# Nanobody design against a ChrR-like cupin

Target, a ChrR-like cupin domain-containing protein from Pseudomonadota: MFKTALKAISAAALIALSTAAFAGGDEDHMTQLKDIEWTQFGNTPLHLSVLWGDRETGPYGMYLKIPGGFHVVEHGHTNTYYAVTIQGQWEHTRAGKKEVLPVGSFVMQPGEEFHDDACVGPKDCILLVVQNGKGDVLLPQ

Starting nanobody (VHH): QVQLQESGGGLVQAGGSLRLSCAASGSTADSGQMTWYRQAPGKQREWVATMTYNGNTIYASSVEGRFTLSRDNAKNTVYLQMNSLKPEDTAVYYCNLYYEGKIYWGQGTQVTVSS

The two are predicted to dock like this:
Amino acid sequence: MFKTALKAISAAALIALSTAAFAGGDEDHMTQLKDIEWTQFGNTPLHLSVLWGDRETGPYGMYLKIPGGFHVVEHGHTNTYYAVTIQGQWEHTRAGKKEVLPVGSFVMQPGEEFHDDACVGPKDCILLVVQNGKGDVLLPQ
Amino acid sequence: QVQLQESGGGLVQAGGSLRLSCAASGSTADSGQMTWYRQAPGKQREWVATMTYNGNTIYASSVEGRFTLSRDNAKNTVYLQMNSLKPEDTAVYYCNLYYEGKIYWGQGTQVTVSS
């Protein structure tokens, strides 16, 4: 009788502590894809929307939009990125290997390695891109 | 080896029109990505418009509605029709081709729009 009651109280307390720890640290944002506000990326037709963090100073996540049919020239980044295809058919080429990556596809792209990208269809490509460091663009010499 | 040749620049009054041409050697215009950039004296190069490799057209907000890309595959040429020209459109216009992993630049053509 007492052992069962004590376990139930302890479990409830642990759940409450866990909830408080998560609630104390974060801004909770929910945004539908249609409501994303796009910013032109530099002097290119690419657009992005930073979802969390600060791409200029540290770790971040963003949506990146590649217009349908657009080919992103060969480039690299200082930091490794992780990406998932959200919309369209993403073509990614690294180390001479070209892959077409439909919705749900995942890529880990090592930092400092040159690669290129394209959006294959007429539909725009949207990628979720995450870096555990600040973003940049490196161009081949 | 691909070579690009721009033409069609010149002097025009505000509100006027010009058509720029970018001719590529070989059969690359219908399978490459053709981009127009412009650069005014003392300014950074500015993206103007892109024709993607599958024929979609994308425009900078400053020129959308006034400039139109088109392609003549028989002549391996991309055109930039520039209407309702403004003095701020004055620049050297460069065409750029991205084809088979390589970038090619033309020499540029001057566009001058007088007020």

The site centers on target G68 to V73, together with P67 and the N43 to P45 loop. Binder Q33 in CDR1 lies against target F70 and H71 and hydrogen-bonds to the H71 backbone. CDR2 covers target P45 and P67 to F70, CDR3 meets target H71 and V73, and framework R45 and W47 make backbone hydrogen bonds to target N43. Numbering is sequential along each chain, with no antibody scheme.

All structures and binding changes here are computational predictions, not experimental observations. Each trial edits the template, meaning the best binder so far.

## CDR loops along target G68 to V73

Trial 1, T52->I/Y98->G, heavily underperforms the starting template in silico. Binder T52 originally rests on target G69 and F70, and binder Y98 on target H71 and V73. The variant cannot be placed reliably. Losing the aromatic ring or crowding position 52 could each be responsible.

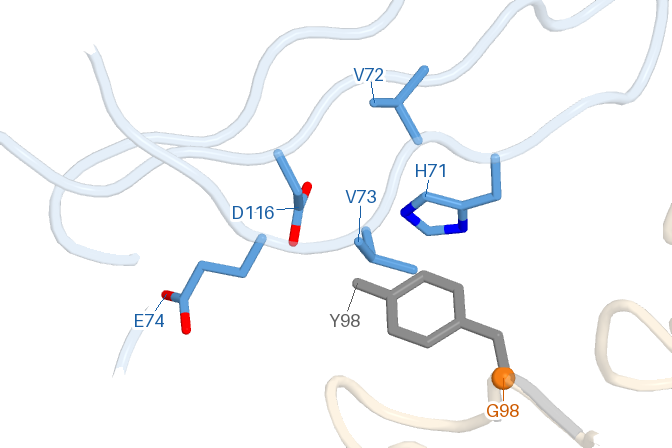
Y98->G near target H71, V73 and D116, overlaid on the earlier pose, with the old side chain gray, the new one orange and target residues blue. The close-ups each come from a single predicted structure, whose polar contacts are dashed; some don't hold up in repeat predictions, and the text doesn't count them.

In trial 2, T52->L/Y53->H/Y98->F is predicted to diminish binding sharply. A ring remains at 98, yet no dependable complex emerges. Both CDR2 edits alter residues lying against target G69, where a close backbone approach may leave little room for new shapes.

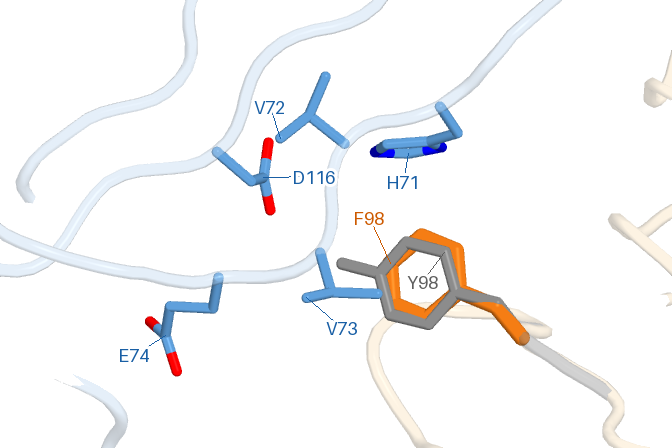
Y98->F near target H71, V73 and D116, overlaid on the earlier pose.

Trial 3, D30->S/N54->I, outperforms the template in silico, and both edits carry forward. Binder N54 only grazes target G68, G69, V120 and G121, whereas I54 settles against G69 and G121. Glycines leave their backbone exposed for a nonpolar side chain to cover. Binder position 30 has no lasting contact before or after, so I54 is the likelier contributor, though it is not tested alone.

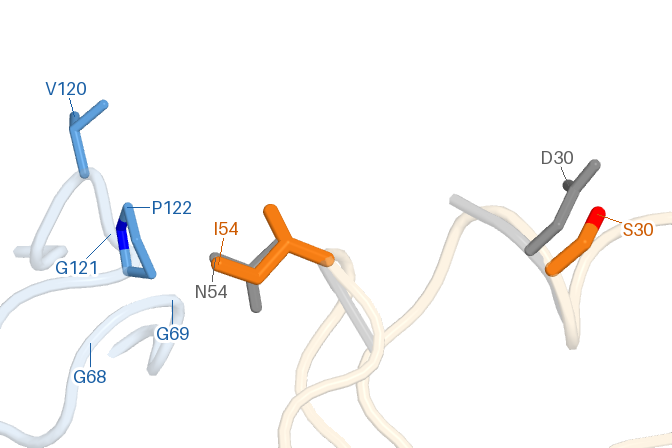
N54->I and D30->S, with target G68, G69 and V120 to P122.

Trial 4 makes Y53->H/I54->N/Y98->V, and predicted binding falls steeply. In the template, binder Y53 contacts target G69 and H71, I54 spans the two glycines, and Y98 covers target H71 and V73. Shrinking both aromatics while making 54 polar may remove too much packing, though the variant's pose is too uncertain to tell.

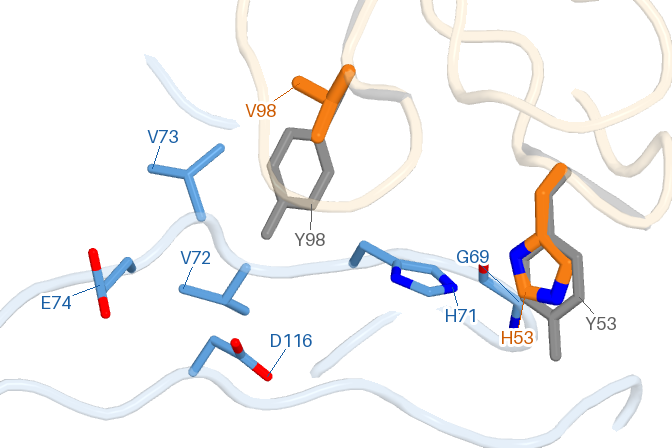
Y98->V and Y53->H near target G69, H71 and V73, overlaid on the earlier pose.

With Y53->D/N56->L, trial 5 underperforms by a wide margin in silico and has no well-defined binding mode. Aspartate puts a charge where the ring of binder Y53 lay, and leucine cannot reproduce the side-chain hydrogen bond from binder N56 to the target G68 backbone. Either could be costly.

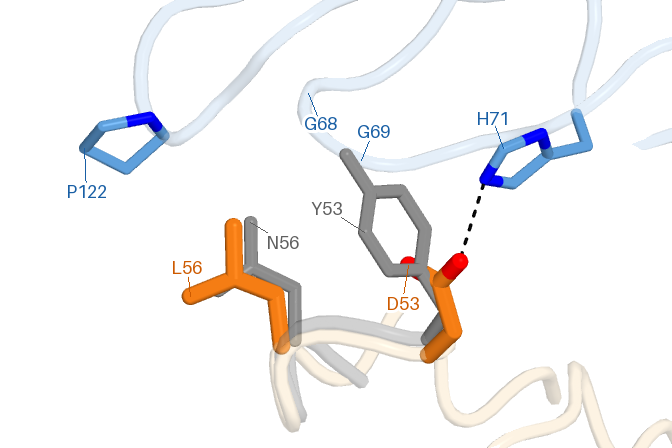
Y53->D and N56->L beside target G68, G69, H71 and P122.

Trial 6, Q33->V/Y53->V/I54->R, is predicted to diminish binding greatly. Valine lacks the amide with which binder Q33 bonds to the target H71 backbone, and the other edits replace two residues resting on target G69. With no trustworthy pose, the cause stays unresolved.

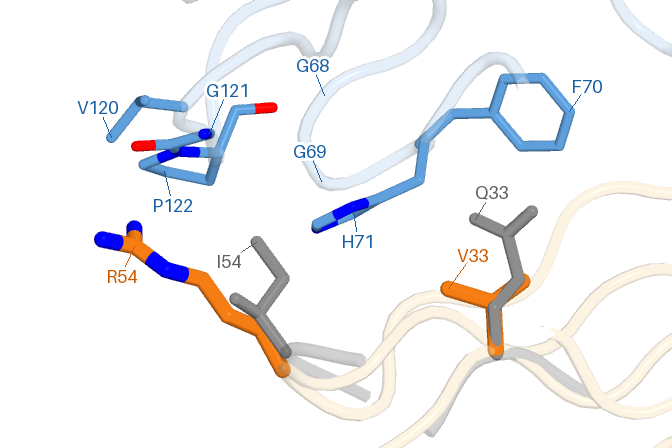
Q33->V and I54->R near target G69 to H71 and G121, overlaid on the earlier pose.

In trial 7, Y53->R/I54->N/I103->L underperforms in silico. Binder R53 now only brushes target G69, and N54 only skims target G69 and V120, while L103 preserves the contact with target V73. Looser packing across the two adjacent CDR2 positions is a plausible cause.

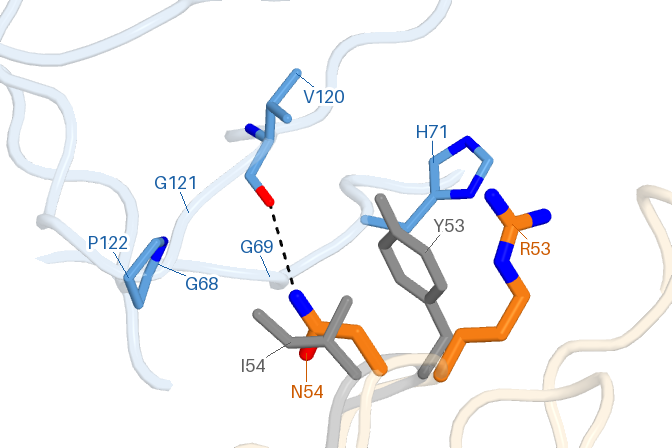
I54->N and Y53->R beside target G69, H71, V120 and G121.

## CDR2 near target P45 and P67

Trial 8, N56->R/I58->L/I103->L, is predicted to boost binding and becomes the template. Binder position 56 trades its hydrogen bond to target G68 for a salt bridge with target D124, which suits arginine's length and positive charge. Binder L58 keeps target P45 and P67, and L103 keeps target V73. Unedited binder Y98 also gains hydrogen bonds to target D116 and the E74 backbone. The new polar contacts probably explain the gain, but no single edit can claim it.

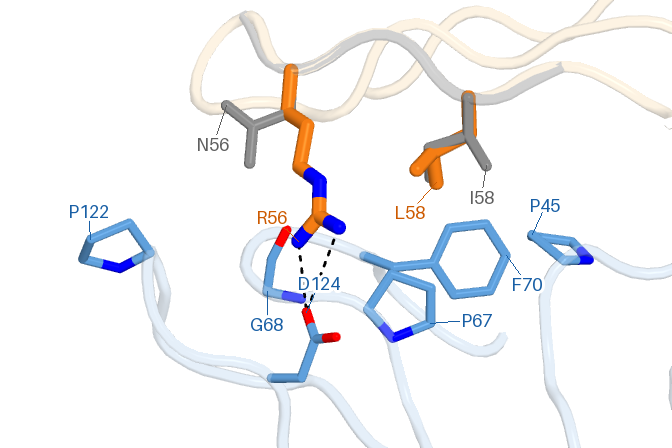
I58->L and N56->R near target P45, P67 and D124, with the old binder overlaid on the new pose.

Trial 9, Y53->I/L58->F/Y98->F, badly underperforms this template in silico. No convincing placement is found. Phenylalanine at 58 may be too bulky against target P45 and P67, while the other edits remove the ring lying on target G69 and the hydroxyl of binder Y98.

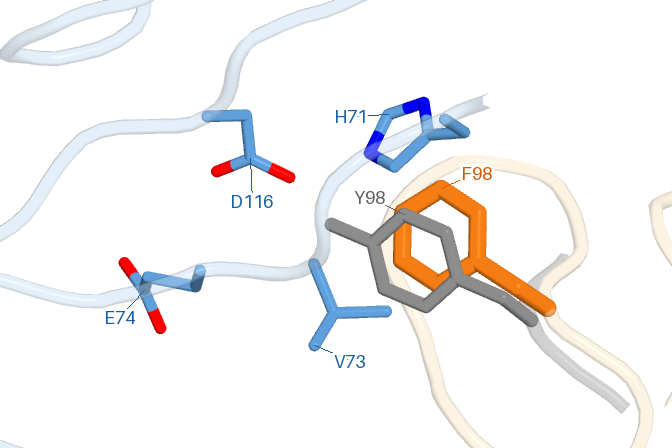
Y98->F beside target H71, V73, E74 and D116.

## CDR3 near target V73, E74 and D116

Trial 10 makes Y98->F alone and is predicted to diminish binding. The ring still lies on target H71 and V73, but the hydrogen bonds to target D116 and the E74 backbone disappear. Because the side chains differ only by a hydroxyl, this is direct support for the value of those bonds in the model.

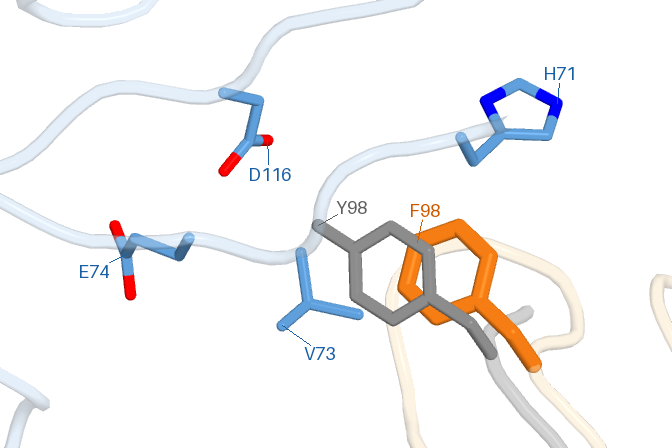
Y98->F with target H71, V73, E74 and D116.

In trial 11, T50->I/R56->S/Y98->F underperforms in silico. Binder I50 adds target P45 to its F70 contact, and binder L58 picks up F70 too. However, S56 exchanges the salt bridge for a hydrogen bond to the target G68 backbone, and F98 again lacks tyrosine's bonds. The extra nonpolar contact apparently cannot offset these losses.

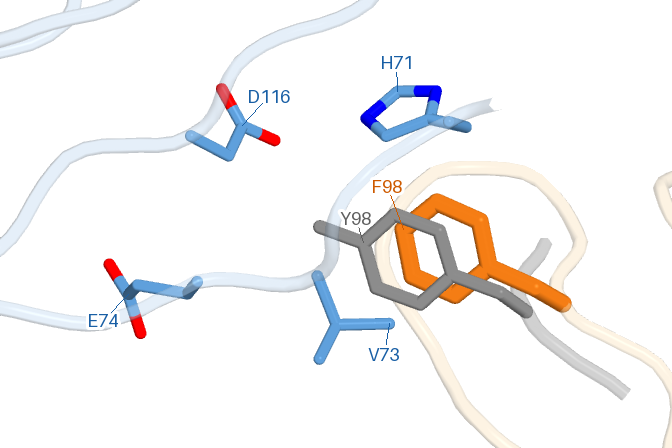
Y98->F among target H71, V73, E74 and D116.

Predicted binding declines with I54->N/L103->P in trial 12. Binder I54, which in this template rests on target G69 and P122, gives way to an asparagine bonded to the target G121 backbone. Binder P103 loses steady contact with target V73, and Y98 loses its bond to target D116. Proline may distort CDR3, although reduced packing at 54 could also contribute.

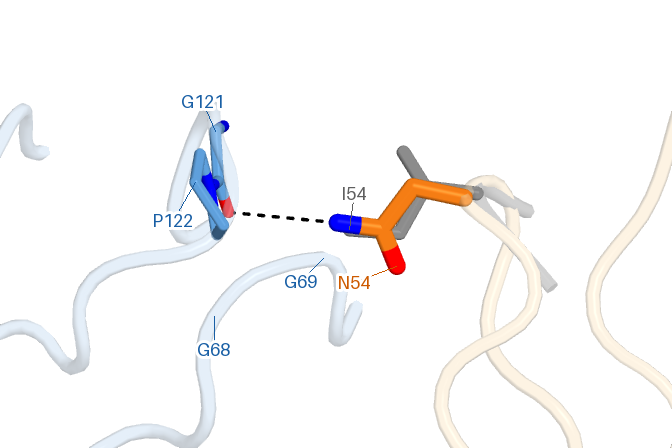
I54->N beside target G68, G69, G121 and P122.

Trial 13, L58->H/Y98->P, underperforms severely in silico, leaving the binding geometry uncertain. Histidine brings a polar ring to where binder L58 meets target P45 and P67. Proline at 98 removes both ring and hydroxyl and may strain the binder's backbone.

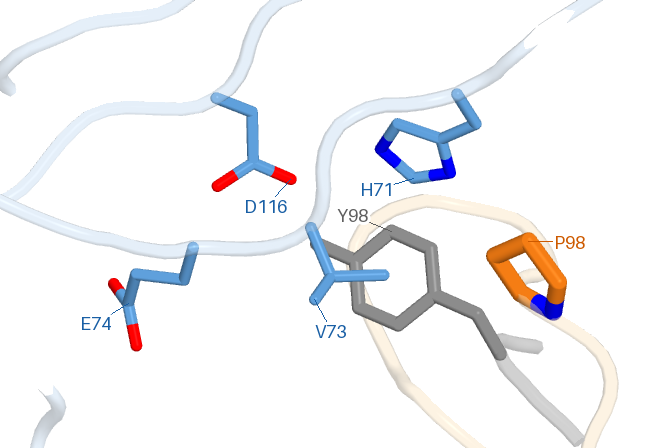
Y98->P beside target H71, V73, E74 and D116.

## Around target G69 and F70

Trial 14, Y53->R alone, outperforms the template in silico and is kept. Binder Y53 lay against target G69, whereas R53 forms a salt bridge with target E91, and binder L58 gains contact with target F70. These gains seem to outweigh the nearby positive charge of target K98. The same arginine made no bridge in trial 7, so its benefit may depend on binder neighbors such as I54 and R56.

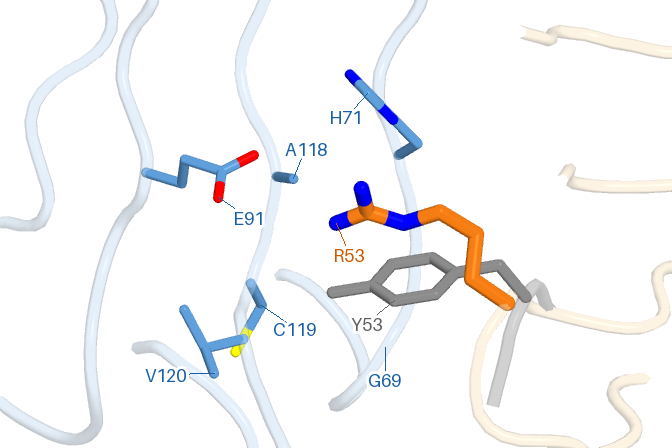
Y53->R with target G69, H71, E91 and A118 to V120.

Trial 15, L58->M/L103->I, is predicted to diminish binding strongly. Binder M58 retains target P45, P67 and F70, but I103 no longer holds target V73. Binder Y98 loses its bond to the target E74 backbone, and R53 is no longer close to target K98. CDR3 may have shifted, but isoleucine reached V73 in earlier templates, and the contacts do not fully explain so large a drop.

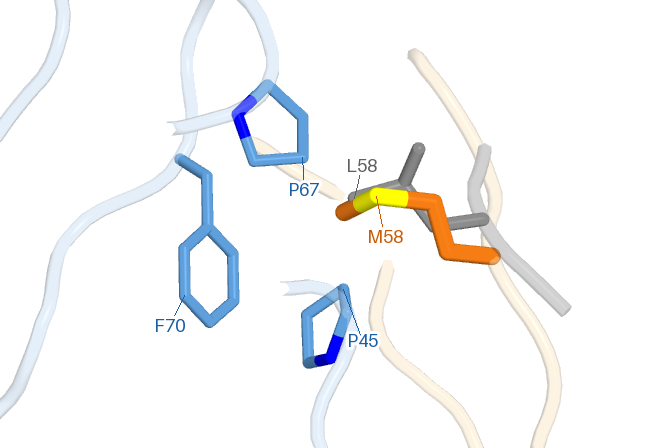
L58->M beside target P45, P67 and F70.

## The whole interface

The best design comes from trial 14 and carries D30->S/Y53->R/N54->I/N56->R/I58->L/I103->L. It far outperforms the starting nanobody in silico, with a confidently modelled interface.

Final sequence: QVQLQESGGGLVQAGGSLRLSCAASGSTASSGQMTWYRQAPGKQREWVATMTRIGRTLYASSVEGRFTLSRDNAKNTVYLQMNSLKPEDTAVYYCNLYYEGKLYWGQGTQVTVSS

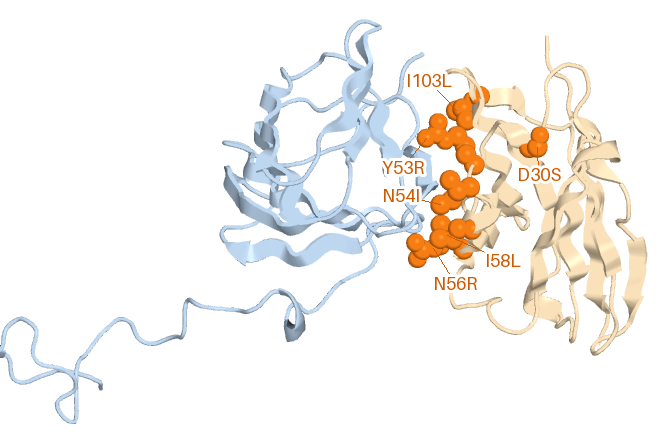
The final complex, with the target pale blue, the binder pale orange and side chains that differ from the start as orange spheres.

The predictions favor a binder that covers the target's G69 to V73 stretch and nearby prolines while pairing with the surrounding acidic residues. Binder position 98 calls for tyrosine, with its ring on target H71 and V73 and its hydroxyl reaching D116 and the E74 backbone. Arginines at binder 53 and 56 complement target E91 and D124. Aliphatic side chains suit binder 54, 58 and 103: isoleucine against target G69 and P122, leucine against P45, P67 and F70, and leucine against V73. Only the preferences at 53 and 98 rest on single edits.

Binder Q33, R45, W47, T50 and T52 supply the remaining contacts unchanged. The predictions argue against removing the Y98 hydroxyl and, less certainly because the edits came in combination, against larger residues at 52, valine at 33, polar residues at 54, replacing R56 or L58, and proline in CDR3.